# Fitting a nanobody to ureidoglycolate hydrolase

A phenylalanine sits on a loop of ureidoglycolate hydrolase from Pseudomonadota, with several side chains of a designed nanobody gathered around it. The enzyme is our target and the nanobody our binder. Everything said here about structures and binding comes from computational prediction, with nothing measured.

Target sequence: MTSESARLAGEVTVIQLTVEAATPEALAPFGAVIGRQAPVTPVSVDFYKGAVKMSYPARFVCDHPVEVTLAQMDRRAGEVRYMERHFQHTQSFLPLAGKPFVAVMAPPSDGDLPDLSQVRAFRFDGTAGFAMHLGTWHEFPFAVEDGTDLVVLLSSQTGYDLKAKDAVTEEAHGPDLDKKDIVARTGNVFRFELS

Starting binder: QVQLVESGGGLVQAGGSLRLSCAASGFTSEEAVSHWYRQAPGKEREWVAAIFWYTGSSHYADSVKGRFTISRDNAKNTVYLQMNSLKPEDTAVYYCNVKADEPPYIYGTYWGQGTQVTVSS

Structure prediction before any mutation:
Amino acid sequence: MTSESARLAGEVTVIQLTVEAATPEALAPFGAVIGRQAPVTPVSVDFYKGAVKMSYPARFVCDHPVEVTLAQMDRRAGEVRYMERHFQHTQSFLPLAGKPFVAVMAPPSDGDLPDLSQVRAFRFDGTAGFAMHLGTWHEFPFAVEDGTDLVVLLSSQTGYDLKAKDAVTEEAHGPDLDKKDIVARTGNVFRFELS
Amino acid sequence: QVQLVESGGGLVQAGGSLRLSCAASGFTSEEAVSHWYRQAPGKEREWVAAIFWYTGSSHYADSVKGRFTISRDNAKNTVYLQMNSLKPEDTAVYYCNVKADEPPYIYGTYWGQGTQVTVSS
């Protein structure tokens, strides 16, 4: 039964994702790794007589006030129903305590939905964060352990767009945020094992 | 320097169509994003549509979905807004913008001057 046929019949097709290691090479279509493993050369190397070296692995771009938020996460089912993308900022998340998390993403797409064949799940080991490209489709990260905290950098516009969400579908469509119910639109749900 | 020029506005009867253009220069299109906004007299600026330049992927405000189409032509460095089934409430000044890097690596949002669209009943 195809994804379209399952949706028409009221059934939901499960797409099982293999959780992959979050390497800079694998992540390049989705965004930039923020960490020592990022493939960038430091450009400010004489700071404090060399005690501080600075590099620019990612740019945070945003045309509205930036919100610096704390997401306090506990484990939840490794299931993806909604995916969203941003037009006005390169949303970034940074782990605080070296705890792992899983990010489920698809690269920017040509259409108004993610390419379901390109949805991937990546396990971050807590030593690096990530800045998504404009248009990277994603779900909020998943904690592997209870009590996993992420700093999330995002546009204040995202909050305004969420206030205008549809109460029935839970979708939101604004100048920054495009949040869509992938199950309702395609008949497919993604699942993966948190390890 | 990034420069944007809107054109294509005018007077049209309800039910009619107009095509707006936003010609841009001075940026790299592969990482750029454009929006159309509109502002009616005495109202706040309202978002209409957005497009990624490199993929062409787009999305729309609910009030215009199905009637308006945003598109771009990378060769002409131009974003378009095709407006069909126009209503009097679509009357506004329409502004385009682009969010892009400008050499030497200055990221910003750049606006055009606007073009008037008037829809008579």

Numbering runs sequentially along each chain. Each step makes replacements in the incumbent, the best design so far, within its binding loops CDR1, CDR2 and CDR3.

## Around the target's Phe87

Q: Binder Phe52 in CDR2 rests against target Arg85, Phe87, Leu134 and Gly135, while Tyr107 in CDR3 meets target Val61. What do p.Phe52Thr and p.Tyr107Gln do?

A: They are predicted to diminish binding sharply, and no reliable bound arrangement emerges. Lost aromatic packing is a likely cause, though either replacement could be responsible.

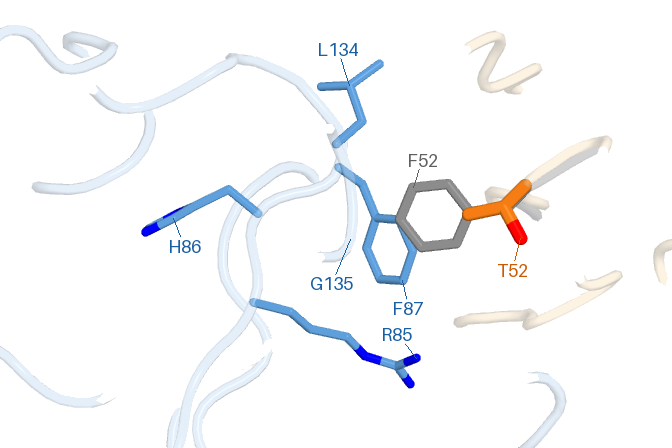
Here p.Phe52Thr appears near target Arg85, Phe87 and Leu134, with the old side chain gray, the new one orange and target residues blue. In every panel, a dashed line is a polar contact in that particular model; the text counts only contacts that most of the models share.

Q: In CDR1, Val33 touches target Phe87, and His35 lies against target Gln88 and Pro175, hydrogen bonding to the proline's backbone. How do p.Val33Glu and p.His35Ser fare?

A: The calculation strongly disfavors them and cannot place the binder with confidence. Glutamate may put charge against a nonpolar ring, and serine may fall short of histidine's partners.

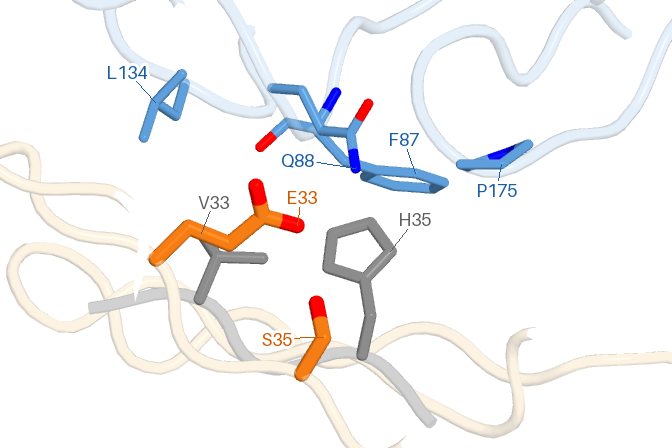
The replacements p.Val33Glu and p.His35Ser are shown with target Phe87, Gln88 and Pro175.

Q: What if binder Phe52, on the target's Phe87 patch, and binder Tyr107, on target Val61, instead undergo p.Phe52Leu and p.Tyr107Thr?

A: This is expected to reduce affinity. Leucine keeps target Phe87 and Leu134 but loses Arg85 and Gly135, and threonine only grazes target Val61 and Cys62. Thinner packing may outweigh a new contact between binder Val33 and target Leu134.

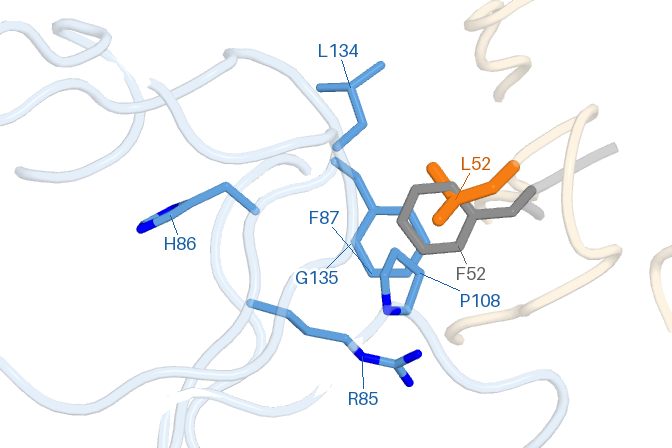
Target Arg85, Phe87, Leu134 and Gly135 surround p.Phe52Leu.

Q: Thr55 in CDR2 touches target Ser109 and Asp110 and hydrogen bonds to the serine's backbone. What follows from p.Thr55Lys?

A: Binding is predicted to diminish greatly, with no dependable pose. Lysine may give up threonine's short-range hydrogen bond without finding a substitute, despite the nearby aspartate.

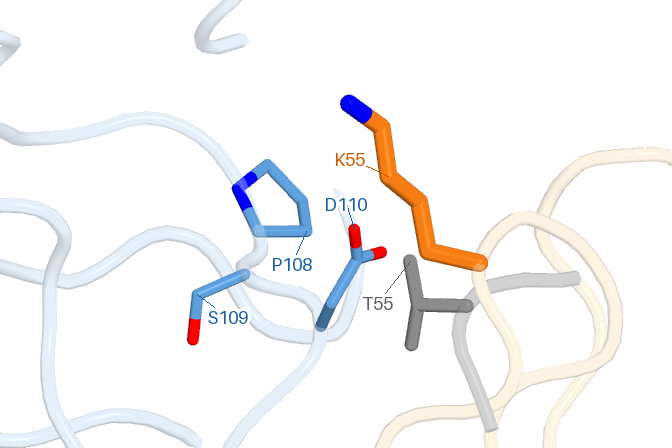
The replacement p.Thr55Lys appears beside target Pro108, Ser109 and Asp110.

Q: Binder Ala50 sits on target Phe87. Binder Ser57 touches target Asp110 and hydrogen bonds to Arg85 and the Gly111 backbone. What about p.Ala50Arg with p.Ser57Val, both in CDR2?

A: The pair is heavily disfavored by the calculation, and its placement is uncertain. Arginine may crowd the target's ring, while valine's side chain cannot hydrogen bond.

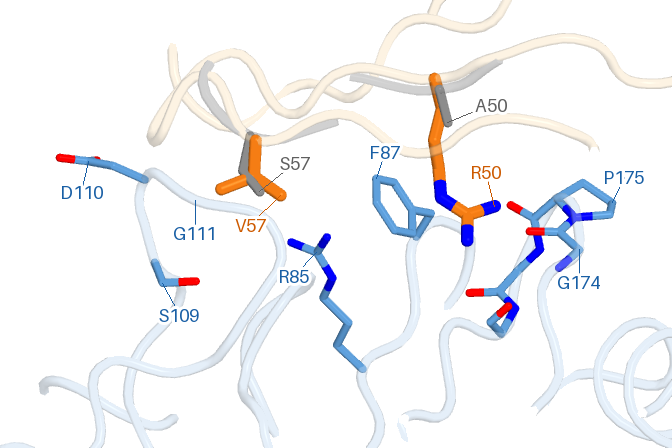
Laid onto the incumbent's pose, p.Ala50Arg and p.Ser57Val appear with target Arg85, Phe87 and Asp110.

Q: His59 in CDR2 contacts target Phe87, His173 and Asp178 and hydrogen bonds to the Gly174 backbone. Binder Tyr107 still meets target Val61. How do p.His59Arg and p.Tyr107Glu compare?

A: They are expected to reduce affinity severely. No convincing complex forms in the model, perhaps because flexible, charged chains substitute poorly for fitted rings.

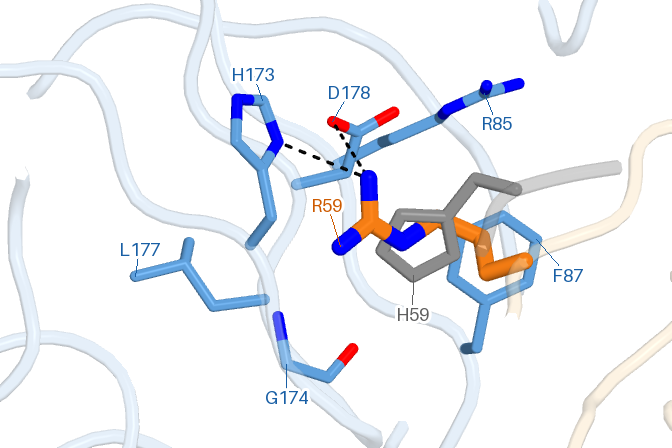
Target Phe87, His173, Gly174 and Asp178 frame p.His59Arg.

Q: Binder Phe52 lies among target Arg85, Phe87, Leu134 and Gly135. What does adding a hydroxyl through p.Phe52Tyr do?

A: This alone is predicted to diminish binding steeply, leaving the pose unresolved. The spot plausibly lacks either room or a partner for the hydroxyl.

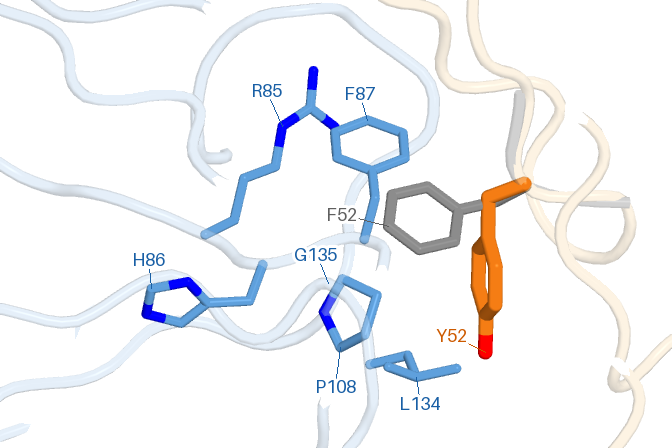
Overlaid on the incumbent's pose, p.Phe52Tyr is shown with target Phe87, Leu134 and Gly135.

## The CDR3 edge and the central patch

Q: In CDR3, Pro104 has no lasting target contact, and Tyr105 only brushes target Arg59. What comes of p.Pro104Gly and p.Tyr105Gly?

A: They are predicted to boost binding, and both enter the incumbent. Binder Gly104 still has no steady partner, but the Gly105 backbone hydrogen bonds to target Arg59. Added flexibility may let the loop turn its backbone toward the arginine.

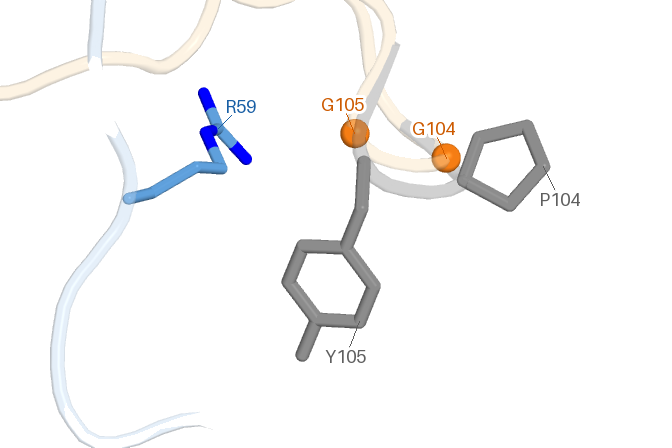
The replacements p.Pro104Gly and p.Tyr105Gly are drawn with target Arg59.

Q: Binder Phe52 covers the target's Phe87 patch, and binder Ser57 engages target Arg85, Asp110 and Gly111. What happens with p.Phe52Leu and p.Ser57Ala?

A: The calculation favors the pair, which is carried forward. Both new side chains contact target Phe87, and leucine also meets Leu134, although binder Thr55 loses its hold on target Ser109 and Asp110. Compact nonpolar packing may compensate. Leucine appeared earlier in a losing pair, so its companions seem to matter.

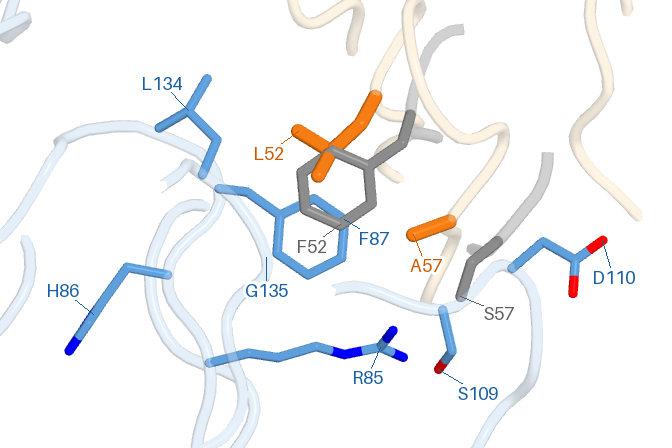
Target Arg85, Phe87, Asp110 and Leu134 accompany p.Phe52Leu and p.Ser57Ala.

Q: Glu31 in CDR1 skims target Val61 and Leu134, while binder Tyr107 now lies along target Val61, Cys62 and Asp63. How do p.Glu31Asn and p.Tyr107Asp fare?

A: Greatly reduced affinity is expected, with no trustworthy pose. Aspartate removes the ring and may repel target Asp63, though this step cannot separate the replacements.

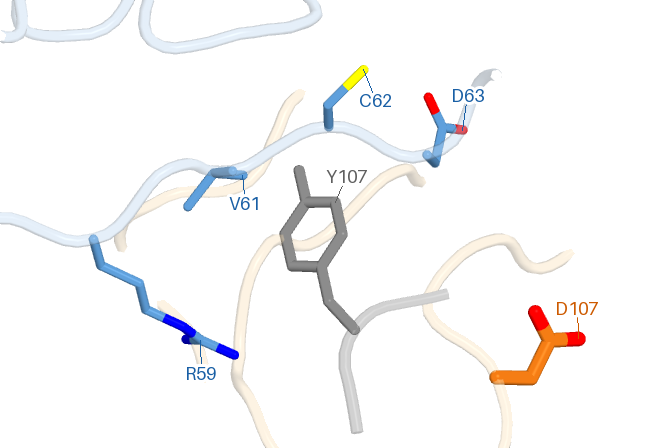
Placed on the incumbent's pose, p.Tyr107Asp appears by target Val61, Cys62 and Asp63.

Q: Binder Val33 touches target Phe87. Lys99 in CDR3 contacts target Gln88 and forms a salt bridge with Asp63. What do p.Val33Tyr and p.Lys99Thr bring?

A: They are strongly disfavored by the calculation. Tyrosine meets target Asp63, Gln88 and Leu134, hydrogen bonding to the aspartate and the glutamine's backbone, but leaves Phe87. Threonine touches target Asp63 without a salt bridge, and binder Trp47 loses target His173. The new hydrogen bonds apparently cannot repay these losses.

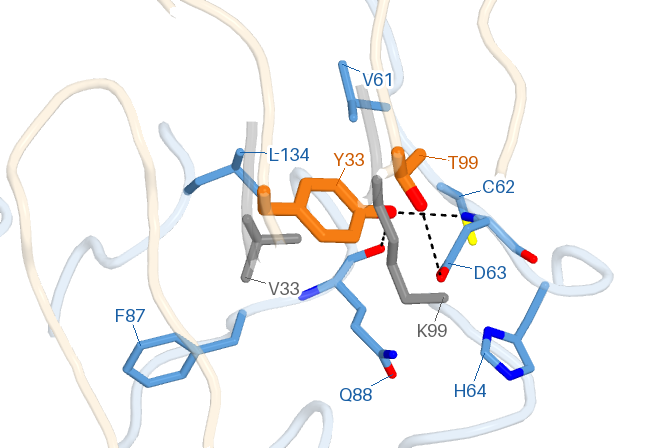
The replacements p.Val33Tyr and p.Lys99Thr appear among target Asp63, Phe87, Gln88 and Leu134.

Q: Binder Leu52 rests on target Phe87 and Leu134, and binder Tyr107 on target Val61 through Asp63. What about p.Leu52Tyr with p.Tyr107Arg?

A: Binding is predicted to diminish markedly, and the binder finds no clear placement. Tyrosine's earlier result at position 52 makes it a suspect, leaving arginine's role unknown.

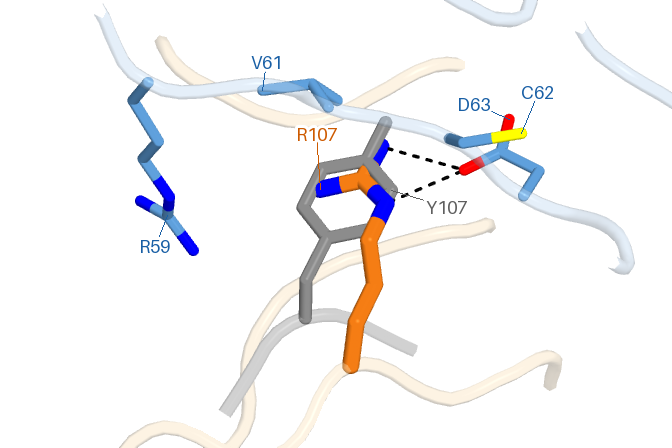
Target Arg59, Val61, Cys62 and Asp63 are drawn around p.Tyr107Arg.

## Along the CDR2 loop

Q: Binder Leu52 touches target Phe87 and Leu134, while binder Ser58 hydrogen bonds through its backbone to target Arg85. What follows from p.Leu52Arg and p.Ser58Arg?

A: They are expected to reduce affinity drastically. With no reliable pose, one can only infer that bulky positive groups suit neither the nonpolar patch nor the neighboring target arginine.

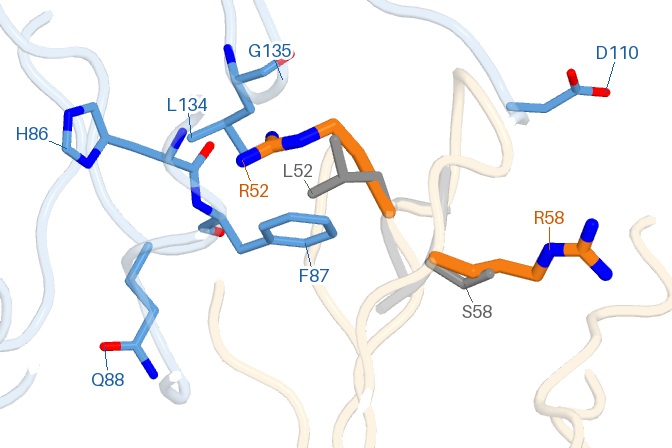
Superimposed on the incumbent's pose, p.Leu52Arg and p.Ser58Arg appear with target Phe87, Asp110 and Leu134.

Q: Binder Ala57 meets target Phe87, next to the backbone bond from binder Ser58 to target Arg85. How do p.Ala57Tyr and p.Ser58Tyr do?

A: The calculation disfavors them by a wide margin and yields no credible complex. Two large rings may overcrowd this stretch.

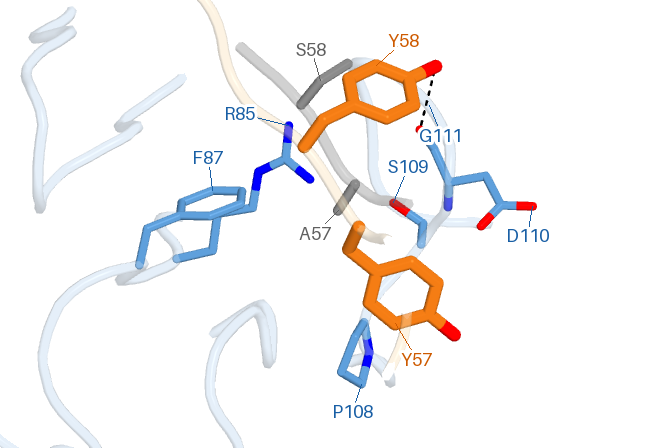
Target Arg85, Phe87 and Asp110 are shown with p.Ala57Tyr and p.Ser58Tyr.

Q: With binder Ala57 on target Phe87 and binder Tyr107 along target Val61 through Asp63, what do p.Ala57Asn and p.Tyr107Trp change?

A: Much diminished binding is predicted, and the pose is uncertain. Both side chains grow, so either might exceed the available space.

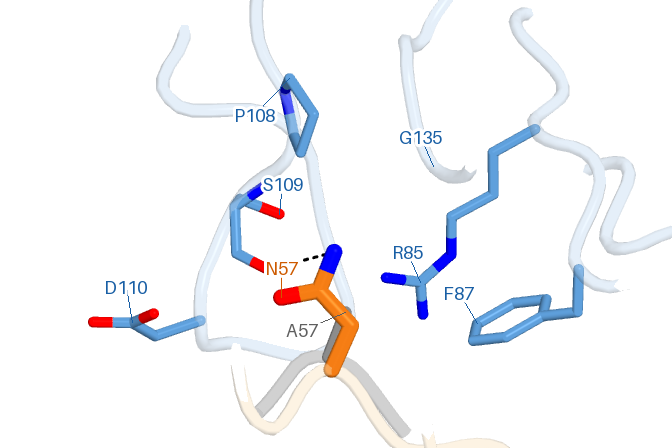
The replacement p.Ala57Asn sits near target Arg85, Phe87 and Asp110.

Q: Binder Thr55 now only grazes target Pro108, Ser109 and Asp110. What does p.Thr55Arg do?

A: It is expected to enhance affinity and joins the incumbent. Arginine lies against target Pro108 and His133, hydrogen bonding to the histidine. Binder Glu31 also gains contact with target Thr90 and Leu134, including a hydrogen bond to the leucine's backbone. Arginine's flat, hydrogen-bonding tip may offer what lysine could not, but lysine was tried when threonine still had a bond to lose.

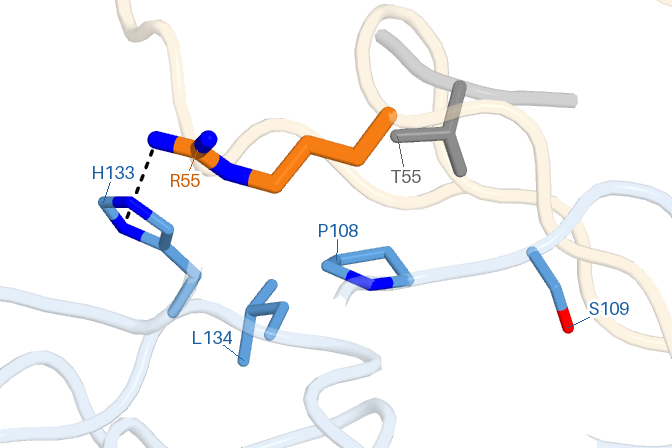
Target Pro108, Ser109, His133 and Leu134 surround p.Thr55Arg.

## The whole interface

The best design combines p.Phe52Leu, p.Thr55Arg, p.Ser57Ala, p.Pro104Gly and p.Tyr105Gly. Together they are predicted to boost binding greatly over the start, with moderate confidence in the modelled interface.

Final binder: QVQLVESGGGLVQAGGSLRLSCAASGFTSEEAVSHWYRQAPGKEREWVAAILWYRGASHYADSVKGRFTISRDNAKNTVYLQMNSLKPEDTAVYYCNVKADEPGGIYGTYWGQGTQVTVSS

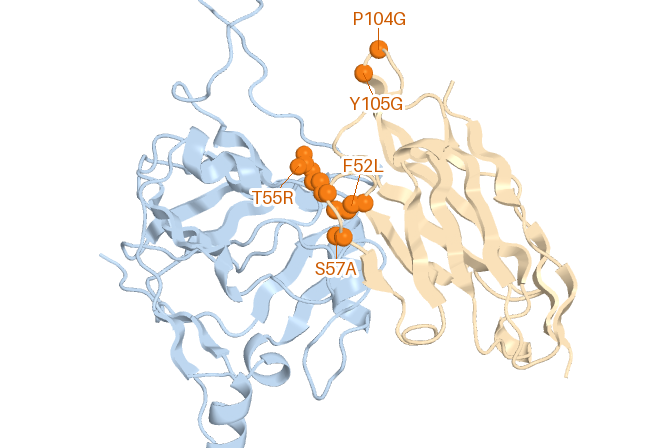
The final complex shows the target in pale blue, the binder in pale orange and side chains that differ from the start as orange spheres.

The predictions favor compact nonpolar side chains around target Phe87 and Leu134, supplied by binder Val33, Ala50, Leu52 and Ala57. Beside them, binder His35, Trp47 and His59 hold the target loop around Gly174 and Pro175. At the rim, the favored design has binder Arg55 reaching target His133, a flexible CDR3 offering its backbone to target Arg59, and salt bridges from binder Lys99 and Asp101 to target Asp63 and Arg59, respectively.

The calculations argue against tyrosine at binder position 52 and, in the starting context, lysine at 55. Paired replacements also suggest avoiding added bulk or charge around target Phe87. Keeping binder Tyr107 against target Val61 looks prudent, since every step replacing it is disfavored, although none changes it alone.